The target is a BON domain-containing protein from a Caldilineaceae bacterium.

Target sequence: MRIPFLTKRFNDNALDQCVMVSLESDGLIDVTRLAIKSDNGVITIAGRTRNVFEKKRVGNVAQQGLDAAGLRFQQIVDRIVIE

Starting minibinder sequence: SSAALRREYDRLFREIERLYDNYSKLFGRFFKLRAARLAAAQAGNKKLEKKVSKQIKKLEKIIKKSQKKIRKLLKKHEKVAKKL

Here is the predicted structure of the unmutated complex.
Amino acid sequence: MRIPFLTKRFNDNALDQCVMVSLESDGLIDVTRLAIKSDNGVITIAGRTRNVFEKKRVGNVAQQGLDAAGLRFQQIVDRIVIE
Amino acid sequence: SSAALRREYDRLFREIERLYDNYSKLFGRFFKLRAARLAAAQAGNKKLEKKVSKQIKKLEKIIKKSQKKIRKLLKKHEKVAKKL
Repeated sequence: MRIPFLTKRFNDNALDQCVMVSLESDGLIDVTRLAIKSDNGVITIAGRTRNVFEKKRVGNVAQQGLDAAGLRFQQIVDRIVIE
Repeated sequence: SSAALRREYDRLFREIERLYDNYSKLFGRFFKLRAARLAAAQAGNKKLEKKVSKQIKKLEKIIKKSQKKIRKLLKKHEKVAKKL
């Protein structure tokens, strides 16, 4: 016997907004070259950064912002290409 | 490229990593202070709200100085990388 329905585990819109706001506030990240999309708690960050330090920073800032907001998520997937 | 250029590249890389780690700590403090300011505003504690706002302004100045230092080292690191 199955439970009649499953509640949504993650608020993907809140995840996308939190990550974008956190990245915008950093001052060392060019968010205009990034795209954030969450699907069932899996947060994909794609786009381009100028160097390895900015790429690593993006993941750290997203994590810090999500933790500060107390939002649950599954994982952050880094699809960023360095140019 | 010489061994000296490679050593300078590695030195700059490590220094930039150290500065980014410190920058992450500064932003952690920044997020905490913004949360404290919001809590003070919600509680109607205008004196505390003003006090925390002053702390945020001081931290923003430190953050801006850190940003300038990181940008300088990134430029220097790029120049060395091009010579390799």

All structures and binding effects described here are predicted by computer, not measured in a laboratory.

## Design 1: Y23->W

The binder's Y23 hydrogen-bonds to the backbone of target D26 and rests against L28 and R57. What does Y23->W do?

It is predicted to be severely damaging, and the starting design remains the template for further edits. No reliable bound arrangement emerges. Tryptophan probably fits poorly, being bulkier and lacking tyrosine's hydroxyl.

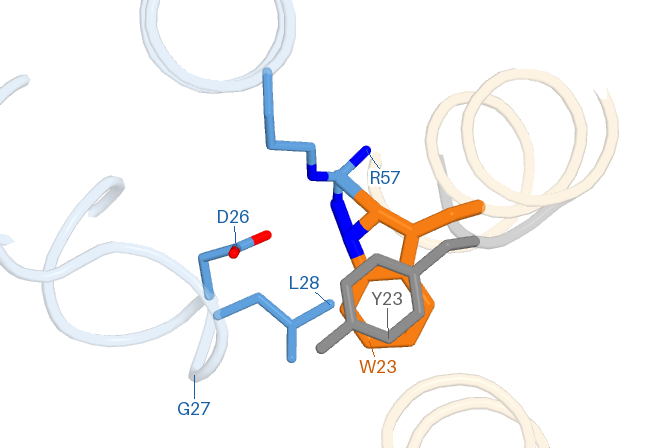
Y23->W beside target D26, G27, L28 and R57, with the old side chain gray, the new one orange and target residues blue. The close-ups each come from a single predicted structure, whose polar contacts are dashed; the description keeps to bonds found in a majority of the models.

## Design 2: F13->H/Q67->R

On the binder's first helix, F13 touches target V52 and F53. On its second, Q67 hydrogen-bonds to the target's D26 backbone and touches L28. How does F13->H/Q67->R fare?

The pair comes out ahead in the prediction and enters the template. H13 keeps only target F53, while R67 retains glutamine's contacts and adds target G27. Binder F31 gains target A68, and binder R71 leaves L28. Arginine's reach may suit this loop, but neither edit can be credited alone.

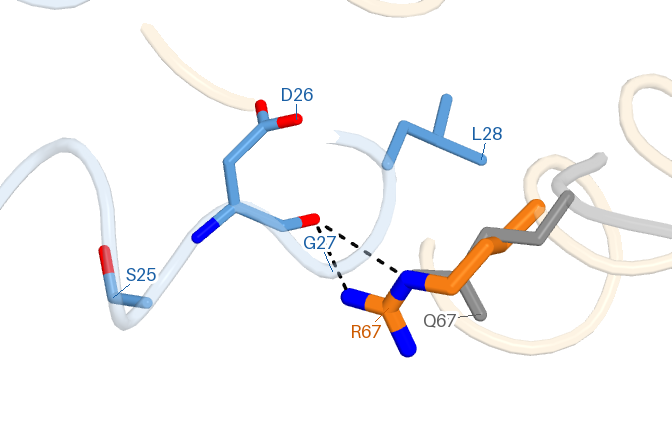
Q67->R beside target S25, D26, G27 and L28.

## Design 3: I16->L

Binder I16 lies against the ring of target F53. Does I16->L, which only moves a branch in the side chain, matter?

It is predicted to strengthen binding and is carried forward. L16 still meets F53, while binder L74 and H77 loosen their contact with it. The contacts do not explain the gain, though leucine's greater preference for helices may contribute.

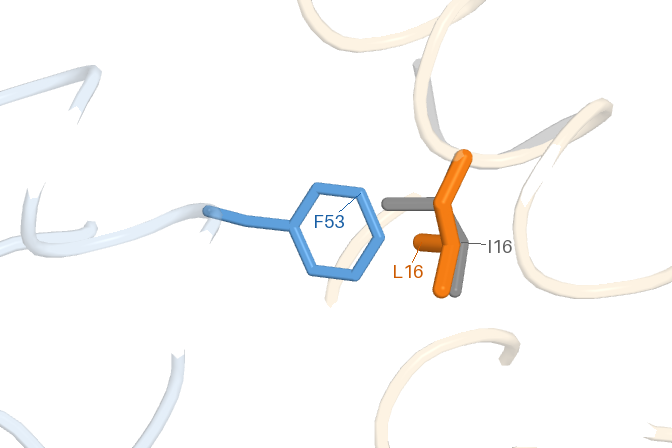
I16->L beside target F53.

## Design 4: L16->N/Y20->E

Binder L16 touches target F53, and Y20, one turn along, spans target L28, F53 and R57. What follows from making both polar with L16->N/Y20->E?

The prediction puts this design behind the template, which stands. Both new residues touch F53, and E20 forms a salt bridge with R57. Binder Y23 and R67 gain hydrogen bonds, while binder S24 loses its bond to R57. The polar gains may not repay the loss of hydrophobic cover around F53.

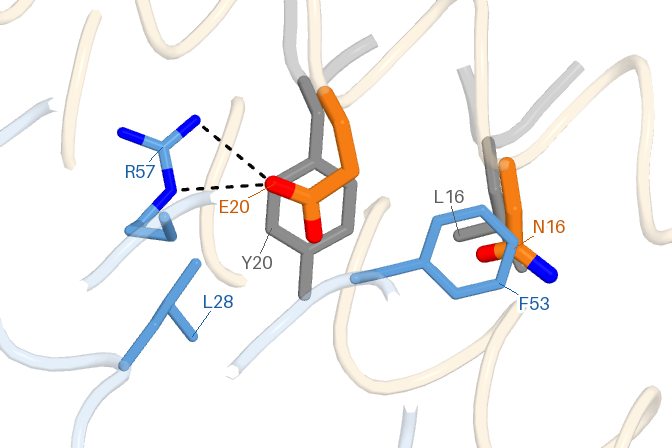
L16->N/Y20->E beside target L28, F53 and R57.

## Design 5: F27->Y

The binder's F27 leans on target S25 and D26. What happens when F27->Y adds a hydroxyl?

Binding is predicted to weaken, so the template keeps F27. Y27 trades that packing for a hydrogen bond to the D26 backbone. Binder S24 loses its backbone hydrogen bond with target Q64, and binder F31 loses target S22 and V61. Accommodating the hydroxyl may shift these neighbors.

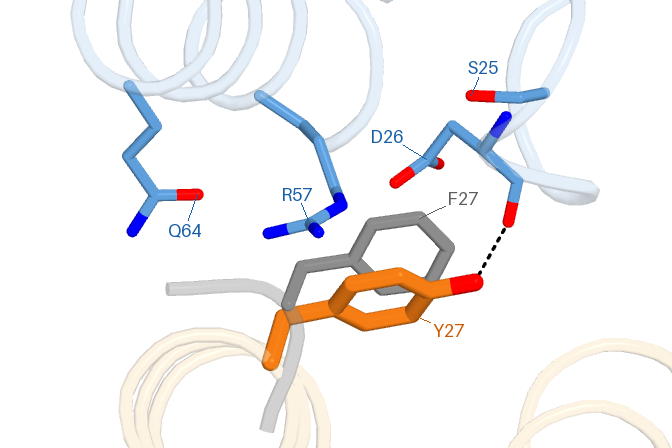
F27->Y beside target S25, D26, R57 and Q64.

## Design 6: R67->F

Binder R67 lies along target G27 and L28 and hydrogen-bonds to the D26 backbone. How does this loop respond to R67->F?

The edit is predicted to destabilize the complex greatly and is dropped. F67 still touches G27 and L28, but its ring cannot make the hydrogen bond, and binder R71 loses its own bond to the G27 backbone. The loop seems to need hydrogen-bond donors as well as packing.

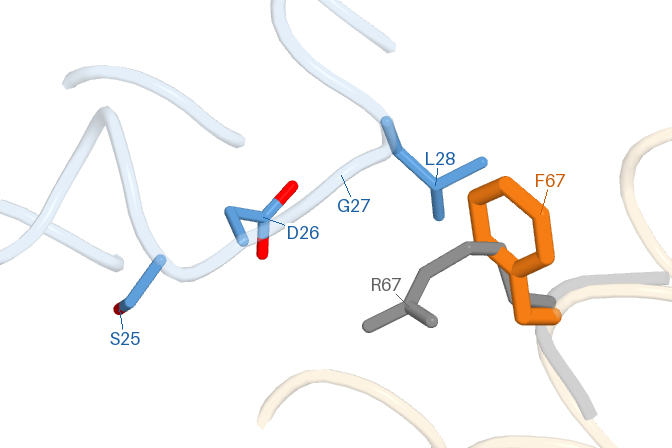
R67->F beside target S25, D26, G27 and L28.

## Design 7: H77->W

Late in the binder's second helix, H77 only grazes target F53. What comes of H77->W?

This edit is predicted to be advantageous and joins the template. W77 rests on target N51 and F53, although binder S24 loses its hydrogen bond to target R57. The larger ring probably covers surface that histidine can hardly reach.

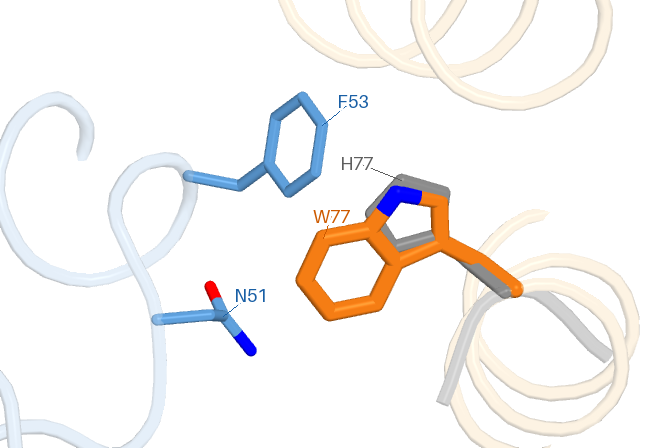
H77->W beside target N51 and F53.

## Design 8: R67->S/W77->V

Binder R67 engages target D26, G27 and L28, while binder W77 covers N51 and F53. What if R67->S/W77->V shortens both?

The design falls far behind in the prediction, leaving the template unchanged. S67 reaches only L28, and V77 has no lasting contact. Binder Y23 loses its bond to the D26 backbone, binder S24 swaps a bond to target Q64 for one to R57, and binder E17 gains F53. Lost reach is the likely cause, though each edit's share is unknown.

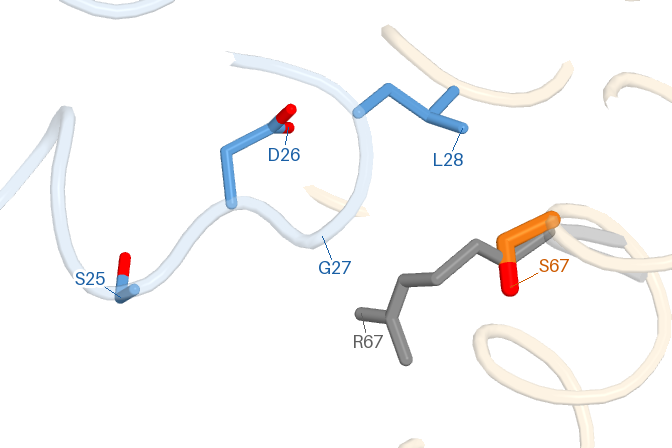
R67->S beside target S25, D26, G27 and L28.

## Design 9: L16->Y/D21->E

Binder L16 sits against target F53, whereas binder D21 has no consistent partner on the target. Where does L16->Y/D21->E lead?

The combination is predicted to be highly damaging, and neither edit is kept. The binder cannot be placed with confidence, so there are no contacts to interpret. Tyrosine may crowd F53, but an effect of E21 cannot be excluded.

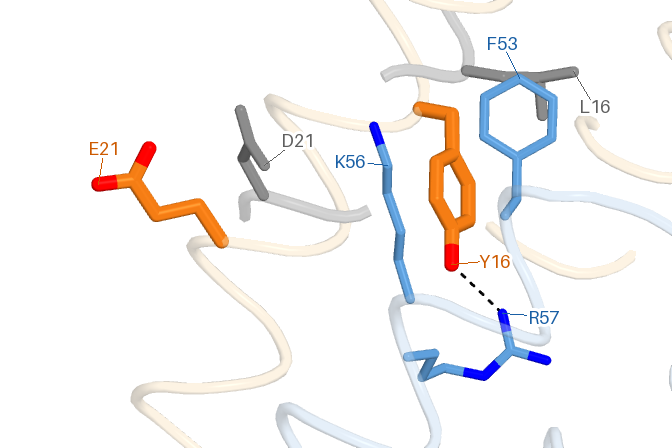
L16->Y/D21->E beside target F53, K56 and R57.

## Design 10: F27->M

The template still sets F27 against target S25 and D26. How does a flexible chain compare, in F27->M?

Methionine is predicted to stabilize the complex, making this the new template. M27 only brushes target S25, D26, R57 and Q64. Binder S24 regains its bond to R57 while losing one to Q64, binder R34 gains a hydrogen bond to S25, and binder Y20 leaves target L28. The slimmer side chain may let its neighbors settle more favorably.

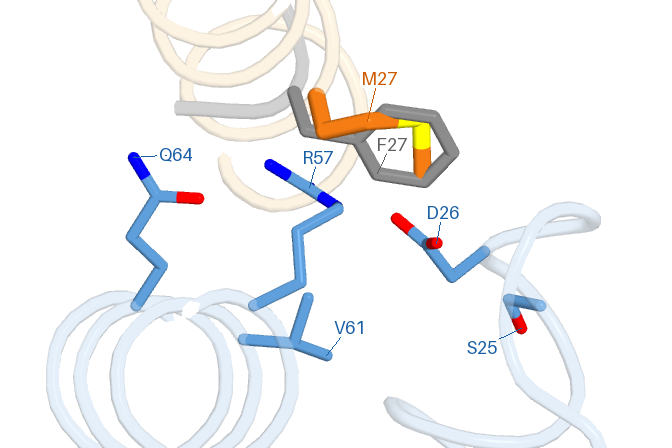
F27->M beside target S25, D26, R57, V61 and Q64.

## Design 11: S24->H/R67->Y

Binder S24 hydrogen-bonds with target R57, N60 and Q64, and binder R67 with the D26 backbone. What is the effect of S24->H/R67->Y?

Together they are predicted to weaken binding sharply, and the template stays. H24 bonds to R57 and Q64 and touches N60. Y67 contacts target G27 and L28 without bonding to D26. Binder Y23 shifts its bond from D26 to G27, and binder R71 loses its bond to G27. The resemblance to R67->F suggests disturbed loop bonding, though H24 may contribute.

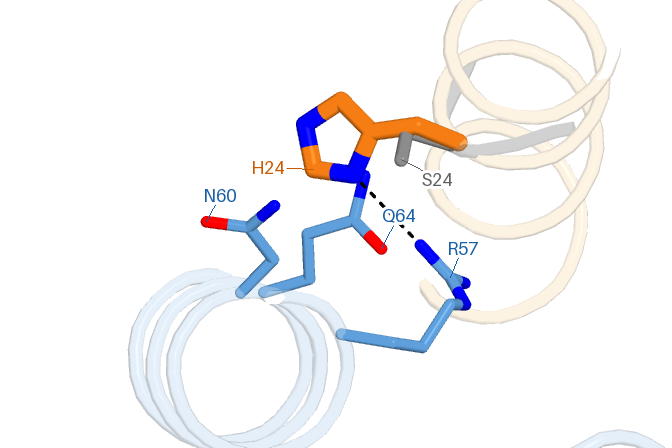
S24->H beside target R57, N60 and Q64.

## Design 12: F31->P

The binder's F31 nestles among target S22, V61, Q64 and G65. What does F31->P change?

It comes out behind in the prediction and is set aside. P31 makes no sustained contact, and binder S24, R34 and R67 each lose a hydrogen bond, despite added packing by binder Y20 and M27. Proline removes the ring that covers this patch and probably distorts the helix too.

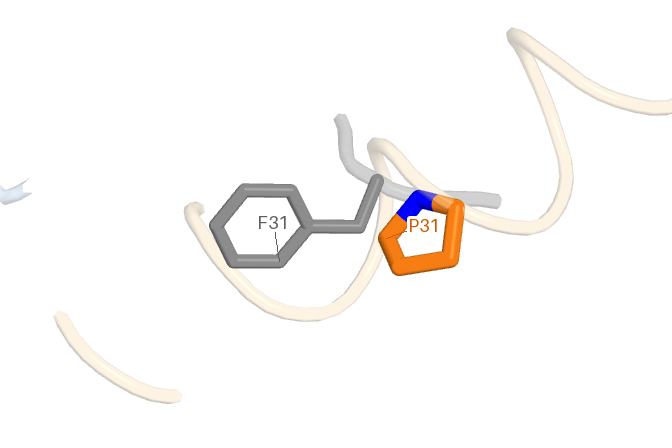
F31->P with the old binder laid onto the new pose, and no target residue near enough to draw.

## Design 13: L16->F

Binder L16 contacts target F53. How does pairing ring with ring through L16->F work out?

The edit is predicted to be strongly damaging, so L16 stays. F16 touches F53, but binder L74 loses that contact and binder Y20 loses target R57. As the design containing L16->Y also suggests, an aromatic ring here may crowd its neighbors.

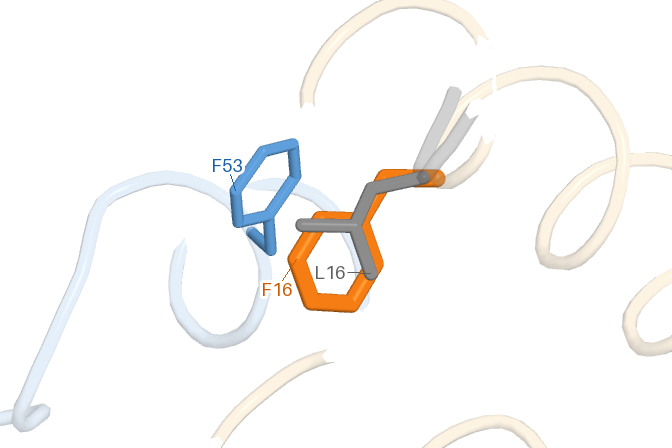
L16->F beside target F53.

## Design 14: G28->H

Binder G28 scarcely reaches target Q64. Does adding a side chain with G28->H make a difference?

It is predicted to be tolerated, with no clear gain, and the template keeps glycine. H28 lies against Q64, while binder S24 exchanges a hydrogen bond to target R57 for one to Q64. These changes may roughly cancel.

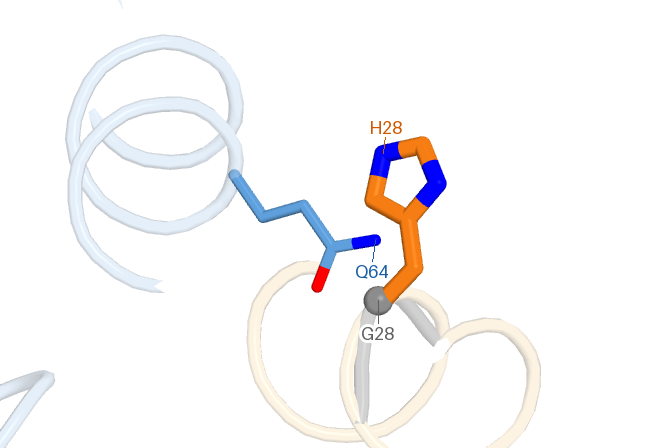
G28->H beside target Q64.

## Design 15: R34->Q

The binder's R34 hydrogen-bonds to target S25. What happens with the shorter, neutral side chain of R34->Q?

Predicted binding is essentially unchanged, and R34 is retained. Q34 finds no regular partner, which suggests that the bond to S25 contributes little, perhaps because water can replace it.

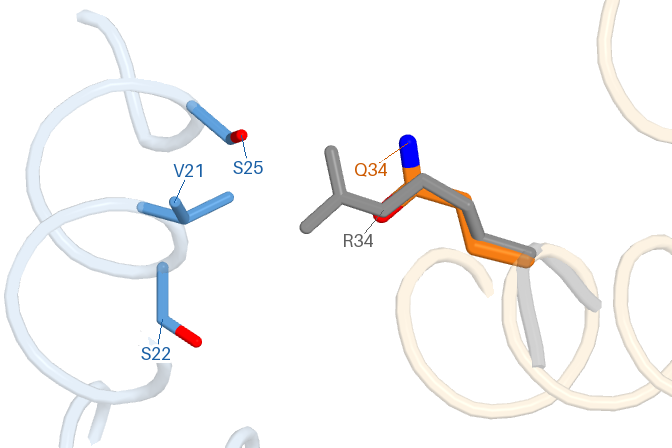
R34->Q beside target V21, S22 and S25.

## Design 16: E78->K

Binder E78 forms a salt bridge with target R50. What does reversing the charge with E78->K do?

The design comes out about level in the prediction, and the template stands. K78 makes no persistent contact with the target. The bridge probably adds little, as is common for charge pairs exposed to water.

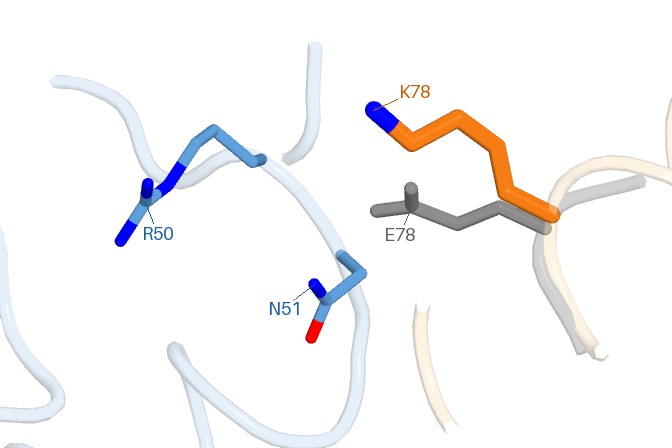
E78->K beside target R50 and N51.

## What the target wants

The best design overall is design 10, which carries F13->H/I16->L/F27->M/Q67->R/H77->W. It comes out far ahead of the start in the prediction, with a confidently modelled interface.

Final sequence: SSAALRREYDRLHRELERLYDNYSKLMGRFFKLRAARLAAAQAGNKKLEKKVSKQIKKLEKIIKKSRKKIRKLLKKWEKVAKKL

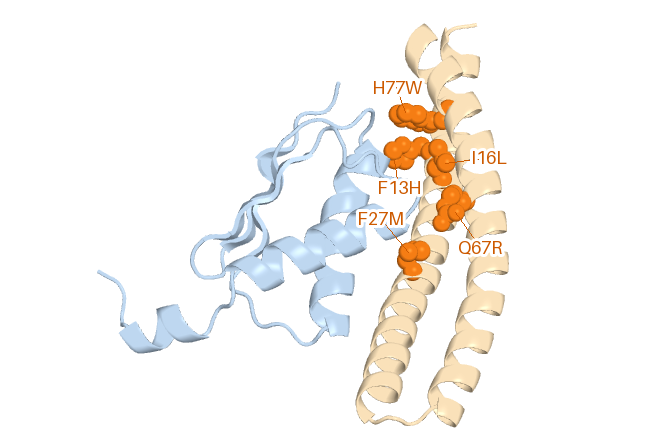
The final complex, with the target pale blue, the binder pale orange and side chains that differ from the start as orange spheres.

The predictions favor a closely fitted, largely hydrophobic cover for target F53, supplied by binder H13, L16, Y20, L74 and W77. Leucine is the best of the residues tried at 16, whereas 77 benefits from a large ring.

Along target D26, G27 and L28, they favor long side chains that donate hydrogen bonds to the backbone: binder Y23, R67 and R71, with I70 resting on L28. Against the target's helices, the favored binder has a small polar S24, a flexible M27 and an aromatic F31, although S24 is never changed alone.

The predictions argue against aromatic residues at binder positions 16 and 67, tryptophan at 23, tyrosine at 27 and proline at 31. They also disfavor making 16 and 20 polar together, or shortening 67 and 77 together. Positions 28, 34 and 78 look more forgiving, each tolerating the one edit tried.